The target was a SnoaL-like domain-containing protein from Pararhodobacter, or possibly one domain of it.

Target sequence: MPDTPTPELPPLIGTFVGAMHRGDVAAMLACLAPDIHLTRIDDGQVTAEARGLSAVAALIGHEMQAPTRRGWELREIRSAGETTLVEIAVVEHPGPGIERRSRGAVSFRLRPDGLIQRLVEEV

Starting nanobody (VHH), numbered sequentially along the chain: DVQLVESGGGVVQPGGSLRLSCVASGYTLSFYLVGWYRQAPGKEREKVAHIMFSGNTYYADSAKGRFTISRDESKNTVYLQMNSLRPEDTAAYYCRASDLLEGKRYWGQGTLVTVSS

A model of the two together, with the target as the first chain:
Amino acid sequence: MPDTPTPELPPLIGTFVGAMHRGDVAAMLACLAPDIHLTRIDDGQVTAEARGLSAVAALIGHEMQAPTRRGWELREIRSAGETTLVEIAVVEHPGPGIERRSRGAVSFRLRPDGLIQRLVEEV
Amino acid sequence: DVQLVESGGGVVQPGGSLRLSCVASGYTLSFYLVGWYRQAPGKEREKVAHIMFSGNTYYADSAKGRFTISRDESKNTVYLQMNSLRPEDTAAYYCRASDLLEGKRYWGQGTLVTVSS
């Protein structure tokens, strides 16, 4: 049935995205494996990379304190084995009355217990 | 492992057209974000366009209305059709592919485009 309707997000991916939109850092971290590897790429350049929960917590915590938080609008979802690919629009509000939108993708690799082990965001 | 080979660059007069090709070997493009980037001498590399695994496209402002990115999965090839070329489009053009399943990224070696009278 995944080739006809839009596939549902795996539970912890859904929880992670919801927590991100609420700014709930603790809930985001609870979705991640202890050996999480997170990479962000912007215009072909790595702009953030963190390995392990401690480093990822520092990265996410810093980002959530920024005056301009990023939001994801989820569009297309595709699963292949342990990986979920999500096409996203990244939405930012860098100033009053200003909205910036970019197109990209996020991949999530899951452990068998559902925890997110690899996260790659590319715009 | 994976190799990307660009072709189709050359010298063209202003107002002319070129079609760049990026051929991938070793895998299919079904799960890739593929983009074209360019770098003029003394400038930073910039994105020109990309195409998603869904077929959805993005264009930089400088490319909109003049360039078209497309793909042919049967040939493992992504194209950049460049029309109405201007001297400012002179650059080395690079194909970049992101393997979104494996988290691996690849660059081609580039193809030179020169727009001059």

All structures and outcomes here were computed by a structure prediction model, and none was tested experimentally.

## Step 1: positions 54 and 96

With p.Ser54Arg in CDR2 and p.Arg96Asn in CDR3, the nanobody was predicted to bind far worse than the starting design. Its Ser54 had rested against target Glu76 and hydrogen-bonded to target Glu87, while its Arg96 had touched target Gly44 and formed a salt bridge with target Glu122. The variant could not be placed reliably. Crowding at position 54, loss of the charge pair, or both may have been responsible. The starting design remained the running best.

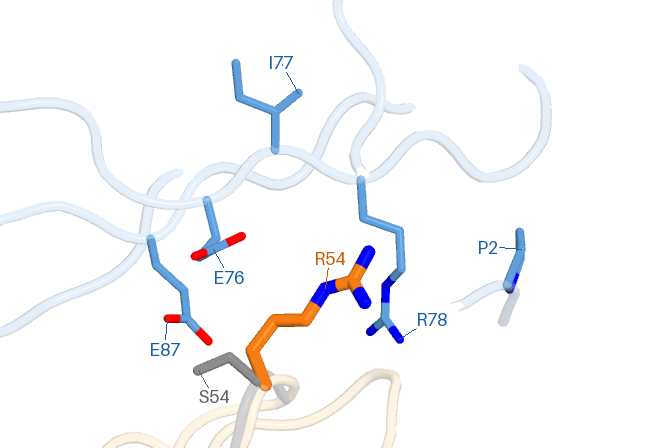
Close-up of p.Ser54Arg near target Glu76, Arg78 and Glu87, with the old side chain gray, the new one orange and target residues blue. Only one of the repeated predictions is pictured each time, with dashes for its possible hydrogen bonds; the discussion ignores those that don't recur across predictions.

## Step 2: positions 101 and 103

The CDR3 pair p.Leu101Arg and p.Gly103Ala came out ahead in the prediction and became the running best. Binder Arg101 lay against target Thr83, as leucine had. Binder Gly103 had only grazed target Arg118 and Val120, whereas alanine packed against target Thr39 and Val120. Binder His50 lost its contact with target Arg103. The added methyl group plausibly filled a small nonpolar space, though neither substitution was tested alone.

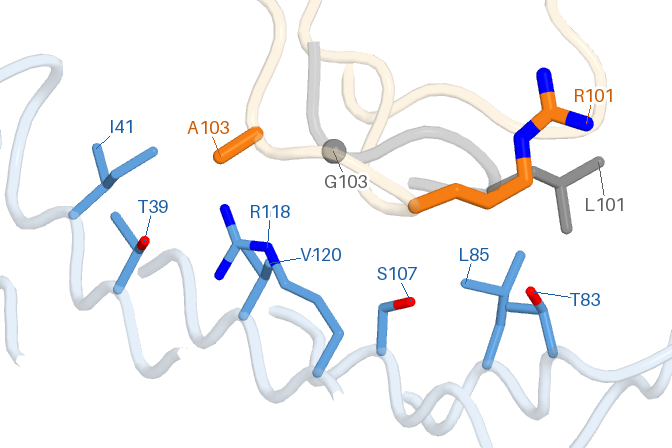
The substitutions p.Leu101Arg and p.Gly103Ala, with target Thr39, Thr83 and Val120.

## Step 3: position 31

In CDR1, p.Phe31Trp scored level with the running best and was not kept. The phenylalanine had packed against target Ala80 and Leu85. Tryptophan retained both and reached target Arg78, and binder Leu100 also picked up target Leu85. This patch apparently had room for a larger ring, but the extra contact brought no predicted benefit.

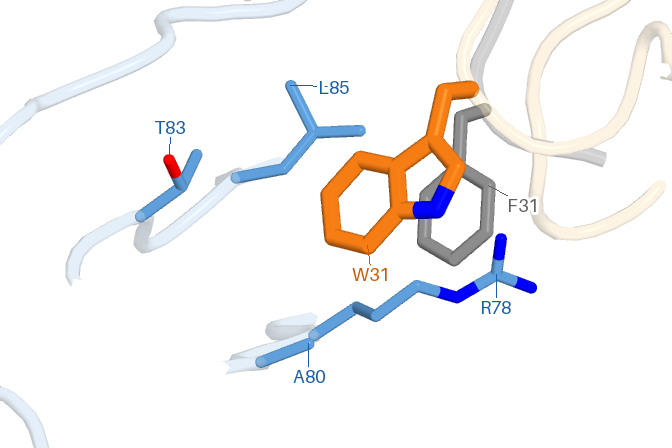
The substitution p.Phe31Trp beside target Arg78, Ala80 and Leu85.

## Step 4: positions 33, 57 and 103

Together, p.Leu33Asn (CDR1), p.Thr57Arg (CDR2) and p.Ala103Phe (CDR3) were expected to reduce affinity, and the set was dropped. Binder Leu33 had packed against target Glu122, but asparagine only brushed target Ala105. Binder position 57 went from a marginal contact with target Arg103 to nothing consistent. Binder Phe103 left target Thr39 and spread across target Thr83, Ser107, Arg109, Arg118 and Val120.

Nearby, binder Leu100 moved from target Ala105 to Leu85, and binder Arg101 from target Thr83 to Ala80, suggesting that the bulky ring displaced CDR3. Binder Tyr58 gained a hydrogen bond to target Glu87. The decline could not be assigned to any one substitution.

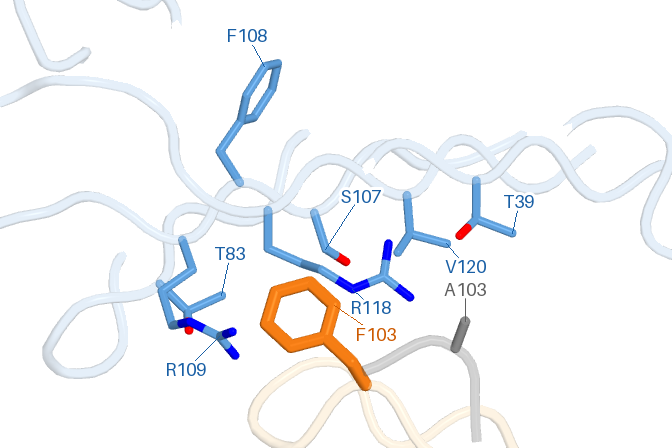
The substitution p.Ala103Phe among target Thr39, Thr83, Ser107, Arg109, Arg118 and Val120.

## Step 5: position 52

Predicted binding was essentially unchanged by p.Met52Tyr in CDR2, so the running best stood. Methionine had packed against target Glu87 and Gly104. Tyrosine covered these, extended to target Arg103 and Ala105, and hydrogen-bonded to the backbone of that arginine. A flat ring with a polar tip seemed compatible with this strand surface, although the contacts did not explain why it gave no advantage.

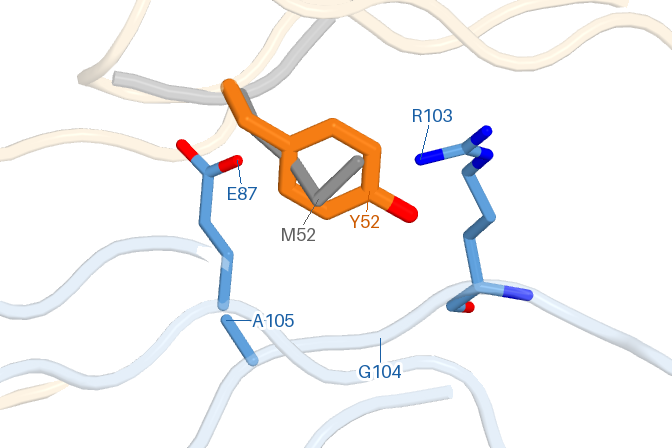
The substitution p.Met52Tyr, with target Glu87, Arg103, Gly104 and Ala105.

## Step 6: positions 100 and 105

A variant carrying p.Leu100Phe and p.Arg105Tyr in CDR3 scored below the running best and was discarded. Binder Leu100 had packed against target Ala105 and made a backbone hydrogen bond to target Ser107; phenylalanine lay against target Leu85 instead. Binder Tyr105 settled on target Ile41, which arginine had only skimmed. The whole nanobody shifted, separating its Ser54 from target Glu76 and its Ala103 from target Thr39 and Val120. One or both rings may have been too bulky for the earlier fit.

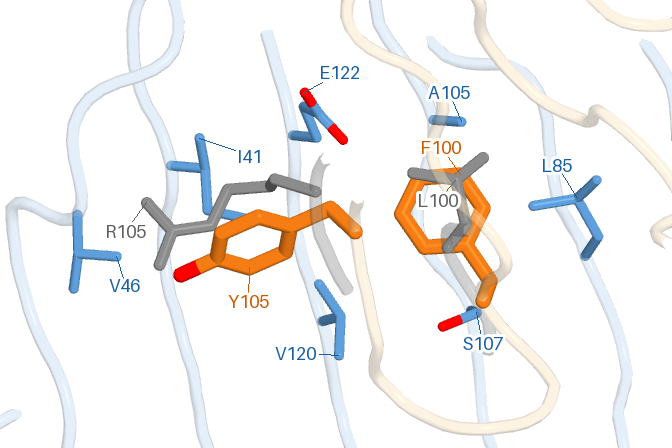
The substitutions p.Leu100Phe and p.Arg105Tyr near target Ile41, Leu85, Ala105 and Ser107.

## Step 7: positions 32, 52 and 56

The combination of p.Tyr32Phe in CDR1 with p.Met52Tyr and p.Asn56Ser in CDR2 was predicted to bind better, and all three were carried forward. Binder position 32 had no lasting target contact before or after. Binder Tyr52 repeated its contacts from step 5, and binder Ser56 preserved the hydrogen bond that asparagine had made to target Glu87. Binder Phe53 gained a backbone hydrogen bond to the same glutamate.

Since p.Met52Tyr alone had been neutral, the gain seemed to require at least one of the other changes, perhaps through better seating of CDR2.

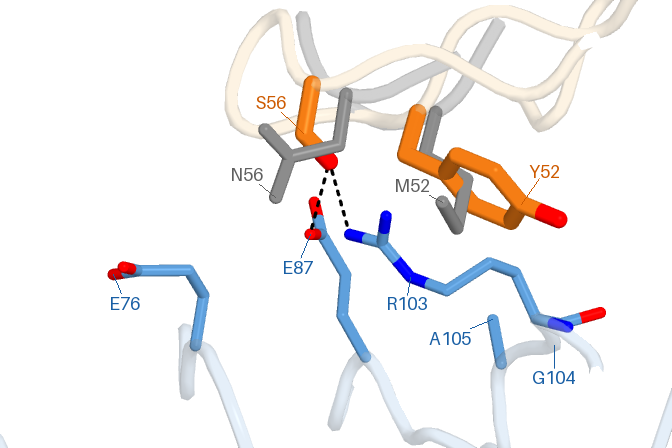
The substitutions p.Met52Tyr and p.Asn56Ser, with target Glu87, Arg103, Gly104 and Ala105.

## Step 8: position 53

The CDR2 substitution p.Phe53Tyr came out behind in the prediction and was set aside. The phenylalanine had packed against target Glu76, Arg78, Leu85, Val86 and Glu87, with backbone hydrogen bonds to Arg78 and Glu87. Tyrosine hydrogen-bonded to the backbone of target Leu85, Val86 and Glu87, but lost the packing with Glu76 and Val86 and the bond to Arg78. Accommodating the hydroxyl may have disturbed a close fit, and the new bonds evidently did not compensate in this design.

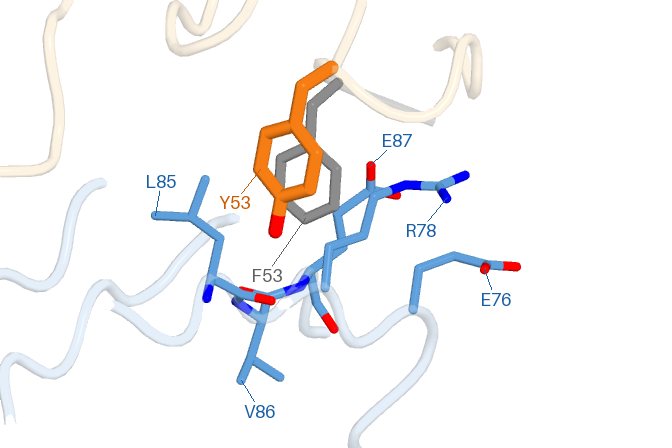
The substitution p.Phe53Tyr amid target Glu76, Arg78, Leu85, Val86 and Glu87.

## Step 9: positions 53 and 54

Introducing p.Phe53Glu and p.Ser54Pro into CDR2 was expected to reduce affinity sharply, and neither was retained. The model found no trustworthy arrangement for the complex. Glutamate replaced the binder's well-packed ring with a negative charge near target Glu76 and Glu87. Proline lacks both the hydroxyl and the backbone NH of serine, and binder Ser54 had bonded to target Glu87 through side chain and backbone. Either change could have undone the loop's hold.

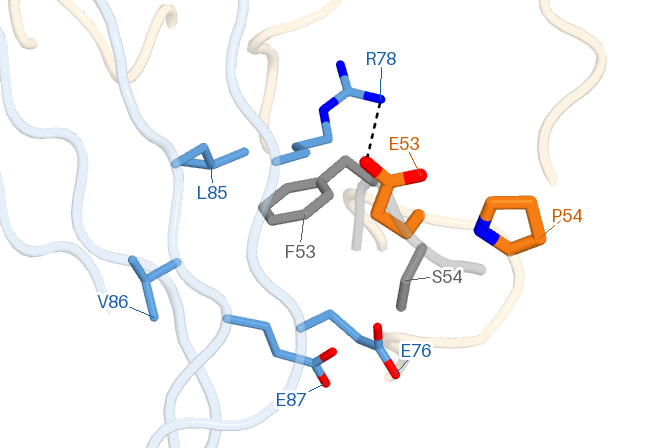
The substitutions p.Phe53Glu and p.Ser54Pro, with target Glu76, Arg78, Leu85 and Glu87.

## Step 10: position 30

With p.Ser30Arg in CDR1, the design scored about the same as the running best, which stayed in place. The serine had made a backbone hydrogen bond to target Arg78, while arginine held no stable contact. Binder Phe53 also lost its packing against target Glu76. Neither interaction appeared essential.

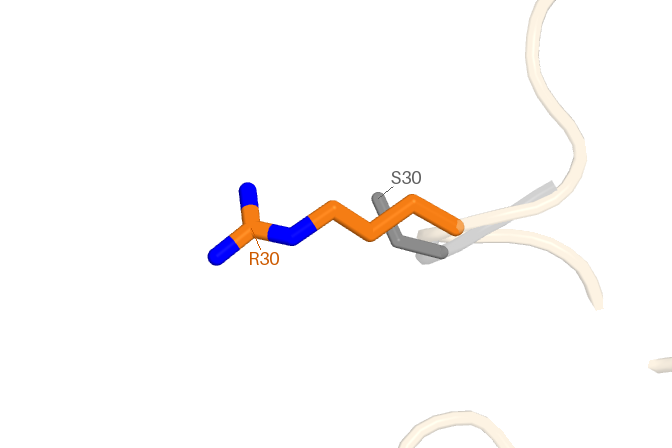
The substitution p.Ser30Arg, with no target residue near enough to be drawn.

## Step 11: position 53

The design with p.Phe53Asn in CDR2 was predicted to bind worse and was not adopted. Where the binder's phenylalanine had packed broadly, asparagine made only glancing contact with target Arg78, Leu85 and Glu87. Binder Ser30 lost its backbone bond to target Arg78, although binder Phe31 gained contact with target Thr83. A small polar amide probably could not replace the ring's nonpolar surface.

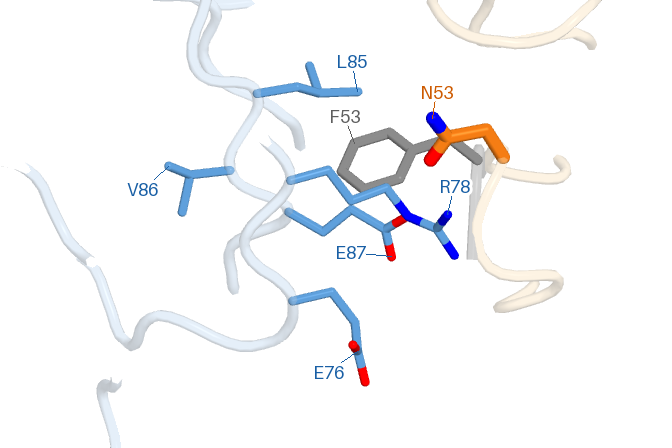
The substitution p.Phe53Asn near target Arg78, Leu85 and Glu87.

## Step 12: position 105

On its own, p.Arg105Leu in CDR3 was expected to enhance affinity, and it joined the running best. Both arginine and leucine packed against target Ile41, and the binder's framework residue Trp107 now also met target Gly44. A compact hydrophobic side chain likely suited the isoleucine better than a long charged one with no salt-bridge partner, and may have let the framework sit closer.

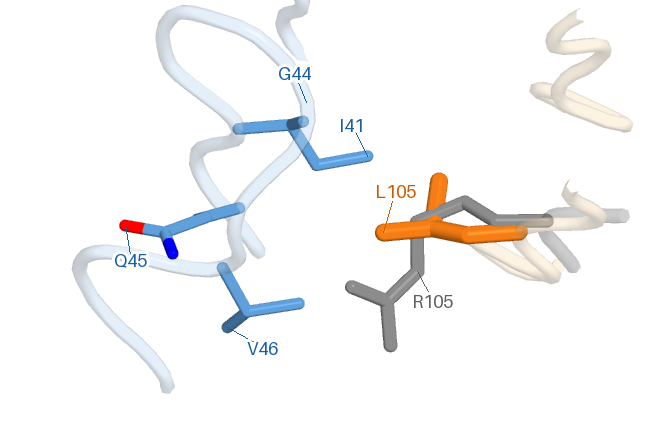
The substitution p.Arg105Leu beside target Ile41, Gly44, Gln45 and Val46.

## Step 13: positions 96 and 100

Pairing p.Arg96Thr with p.Leu100Trp in CDR3 left the design far behind in the prediction, so both were rejected. Binder Thr96 kept neither the arginine's contact with target Gly44 nor its salt bridge to target Glu122. Binder Trp100 abandoned leucine's packing against target Ala105 and Glu122 for target Leu85, with a backbone hydrogen bond to target Ser107. New packing of binder Lys47 against target Asp43, and of binder Leu105 against target Gln45, did not make up the loss.

The result echoed the loss of binder Arg96 in step 1 and the aromatic residue at position 100 in step 6, though neither position was changed alone.

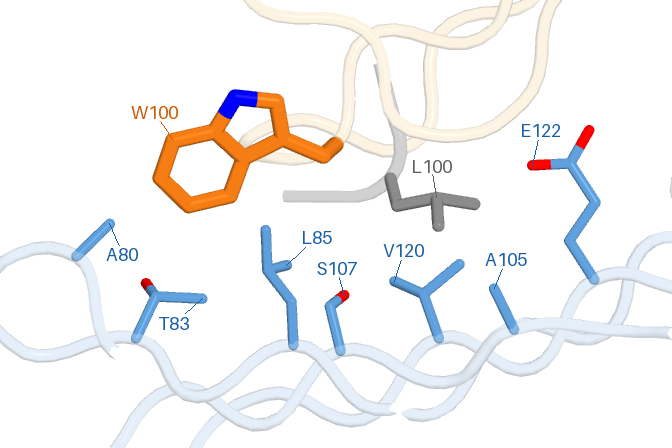
The substitution p.Leu100Trp, with target Leu85, Ala105, Ser107 and Glu122.

## Step 14: position 30

Applied to the updated running best, p.Ser30Arg made no appreciable difference to predicted binding and was left out. The serine's backbone hydrogen bond to target Arg78 gave way to a faint contact with that residue. As in step 10, this CDR1 position seemed peripheral.

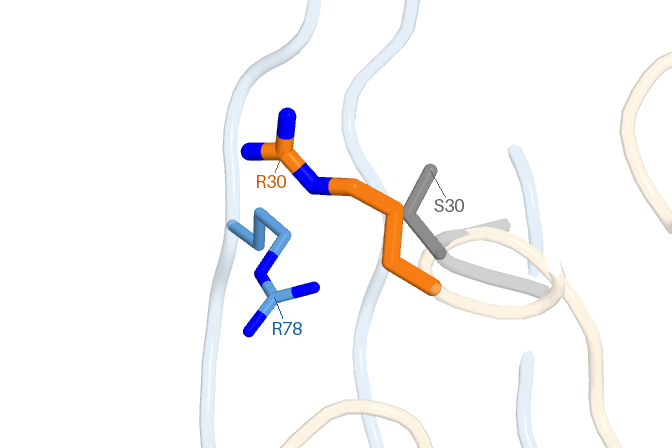
The substitution p.Ser30Arg next to target Arg78.

## Step 15: positions 28 and 53

The variant with p.Thr28Ser in CDR1 and p.Phe53Tyr in CDR2 scored on a par with the running best and did not replace it. Neither residue at binder position 28 engaged the target consistently. Binder Tyr53 packed only against target Leu85 and Glu87, losing phenylalanine's backbone hydrogen bonds and its packing with target Arg78 and Val86. Binder Tyr37 gained contact with target Gly44. The contacts did not explain why tyrosine was tolerated here but not in step 8; both position 28 and position 105 of the binder differed.

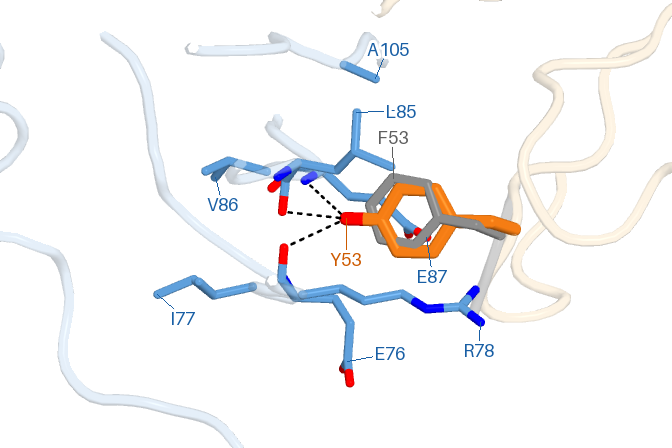
The substitution p.Phe53Tyr, with target Arg78, Leu85, Val86 and Glu87.

## Step 16: position 33

In CDR1, p.Leu33Phe was predicted to bind worse, leaving the running best unchanged. The ring packed against target Glu122 as leucine had, but binder Tyr52 lost its contact with target Ala105. The larger side chain may have crowded that tyrosine out of position.

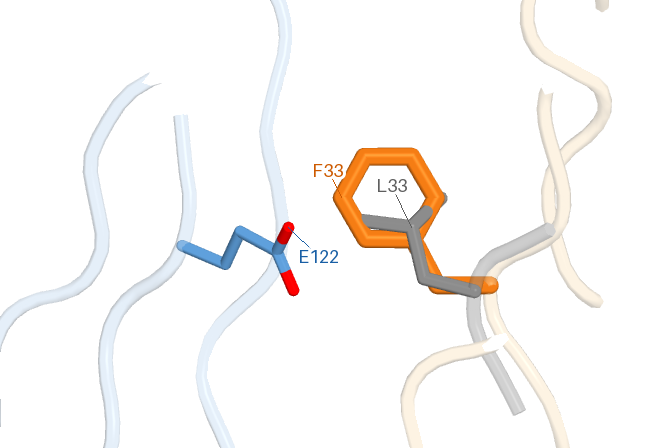
The substitution p.Leu33Phe beside target Glu122.

## Step 17: positions 30 and 33

The CDR1 pair p.Ser30Arg and p.Leu33Ile came out about even in the prediction and was not carried forward. Binder Arg30 again lacked the backbone bond to target Arg78. Binder Ile33 only brushed target Ala105 and Glu122, where leucine had packed against the glutamate. With position 30 already appearing neutral, this suggested that a leucine-sized aliphatic residue sufficed at position 33, even with looser contact.

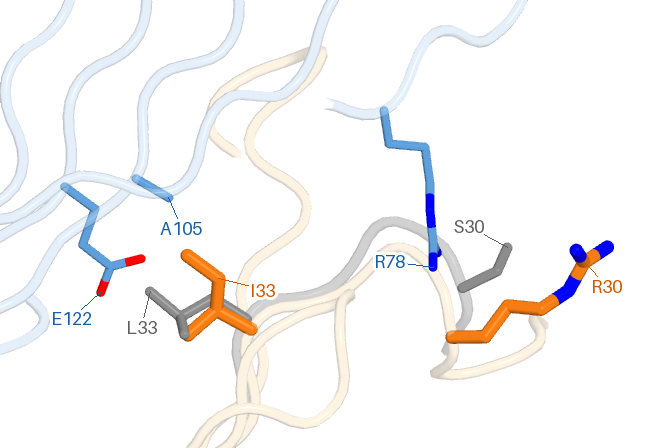
The substitutions p.Leu33Ile and p.Ser30Arg, with target Arg78, Ala105 and Glu122.

## The best design and what the target favored

The best design overall came from step 12 and carried p.Tyr32Phe, p.Met52Tyr, p.Asn56Ser, p.Leu101Arg, p.Gly103Ala and p.Arg105Leu. It was predicted to bind far better than the starting nanobody, with a confidently modelled interface.

Final sequence: DVQLVESGGGVVQPGGSLRLSCVASGYTLSFFLVGWYRQAPGKEREKVAHIYFSGSTYYADSAKGRFTISRDESKNTVYLQMNSLRPEDTAAYYCRASDLREAKLYWGQGTLVTVSS

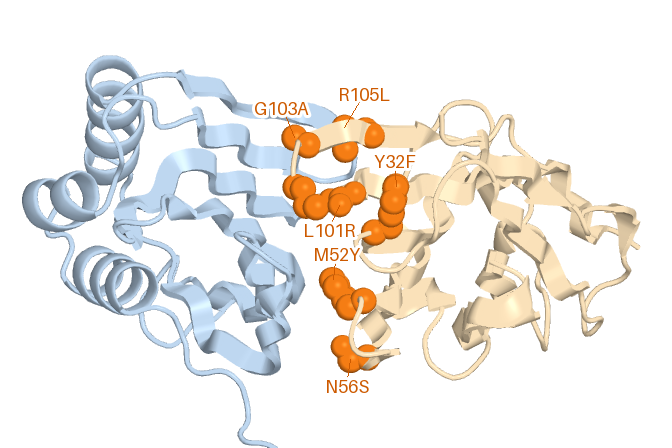
The whole final complex, with the target pale blue, the binder pale orange and side chains that differ from the start as orange spheres.

The predictions favored a closely fitted CDR2 on the target's strands. Binder Phe53 covered target Arg78, Leu85, Val86 and Glu87, and small, polar binder Ser54 hydrogen-bonded to that glutamate. Binder Tyr52 lay along target Arg103 to Ala105, though it came out ahead only alongside binder Phe32 and Ser56.

Charged target residues had complementary partners. Target Glu122 took a salt bridge from binder Arg96 and a hydrogen bond from binder Ser98. Target Asp43 paired with binder Lys47, and target Arg109 and Arg118 with binder Glu102. Of these binder positions, only 96 was varied.

Elsewhere, the predictions favored modest aliphatic side chains on the binder: leucine at 105 against target Ile41, alanine at 103 against target Thr39 and Val120, leucine at 100 against target Ala105 and Glu122, and leucine or isoleucine at 33. Among the retained substitutions, only p.Arg105Leu was shown to help alone.

The clearest things to avoid, by these predictions, were asparagine at binder position 53 and phenylalanine at 33, while tyrosine at 53 was neutral at best. With less certainty, because the changes came in combinations, the predictions also disfavored glutamate at 53, replacing binder Ser54 or Arg96, and aromatic rings at 100, 103 or 105. Side chains that fitted the existing pose generally fared better than larger ones that reached more of the target.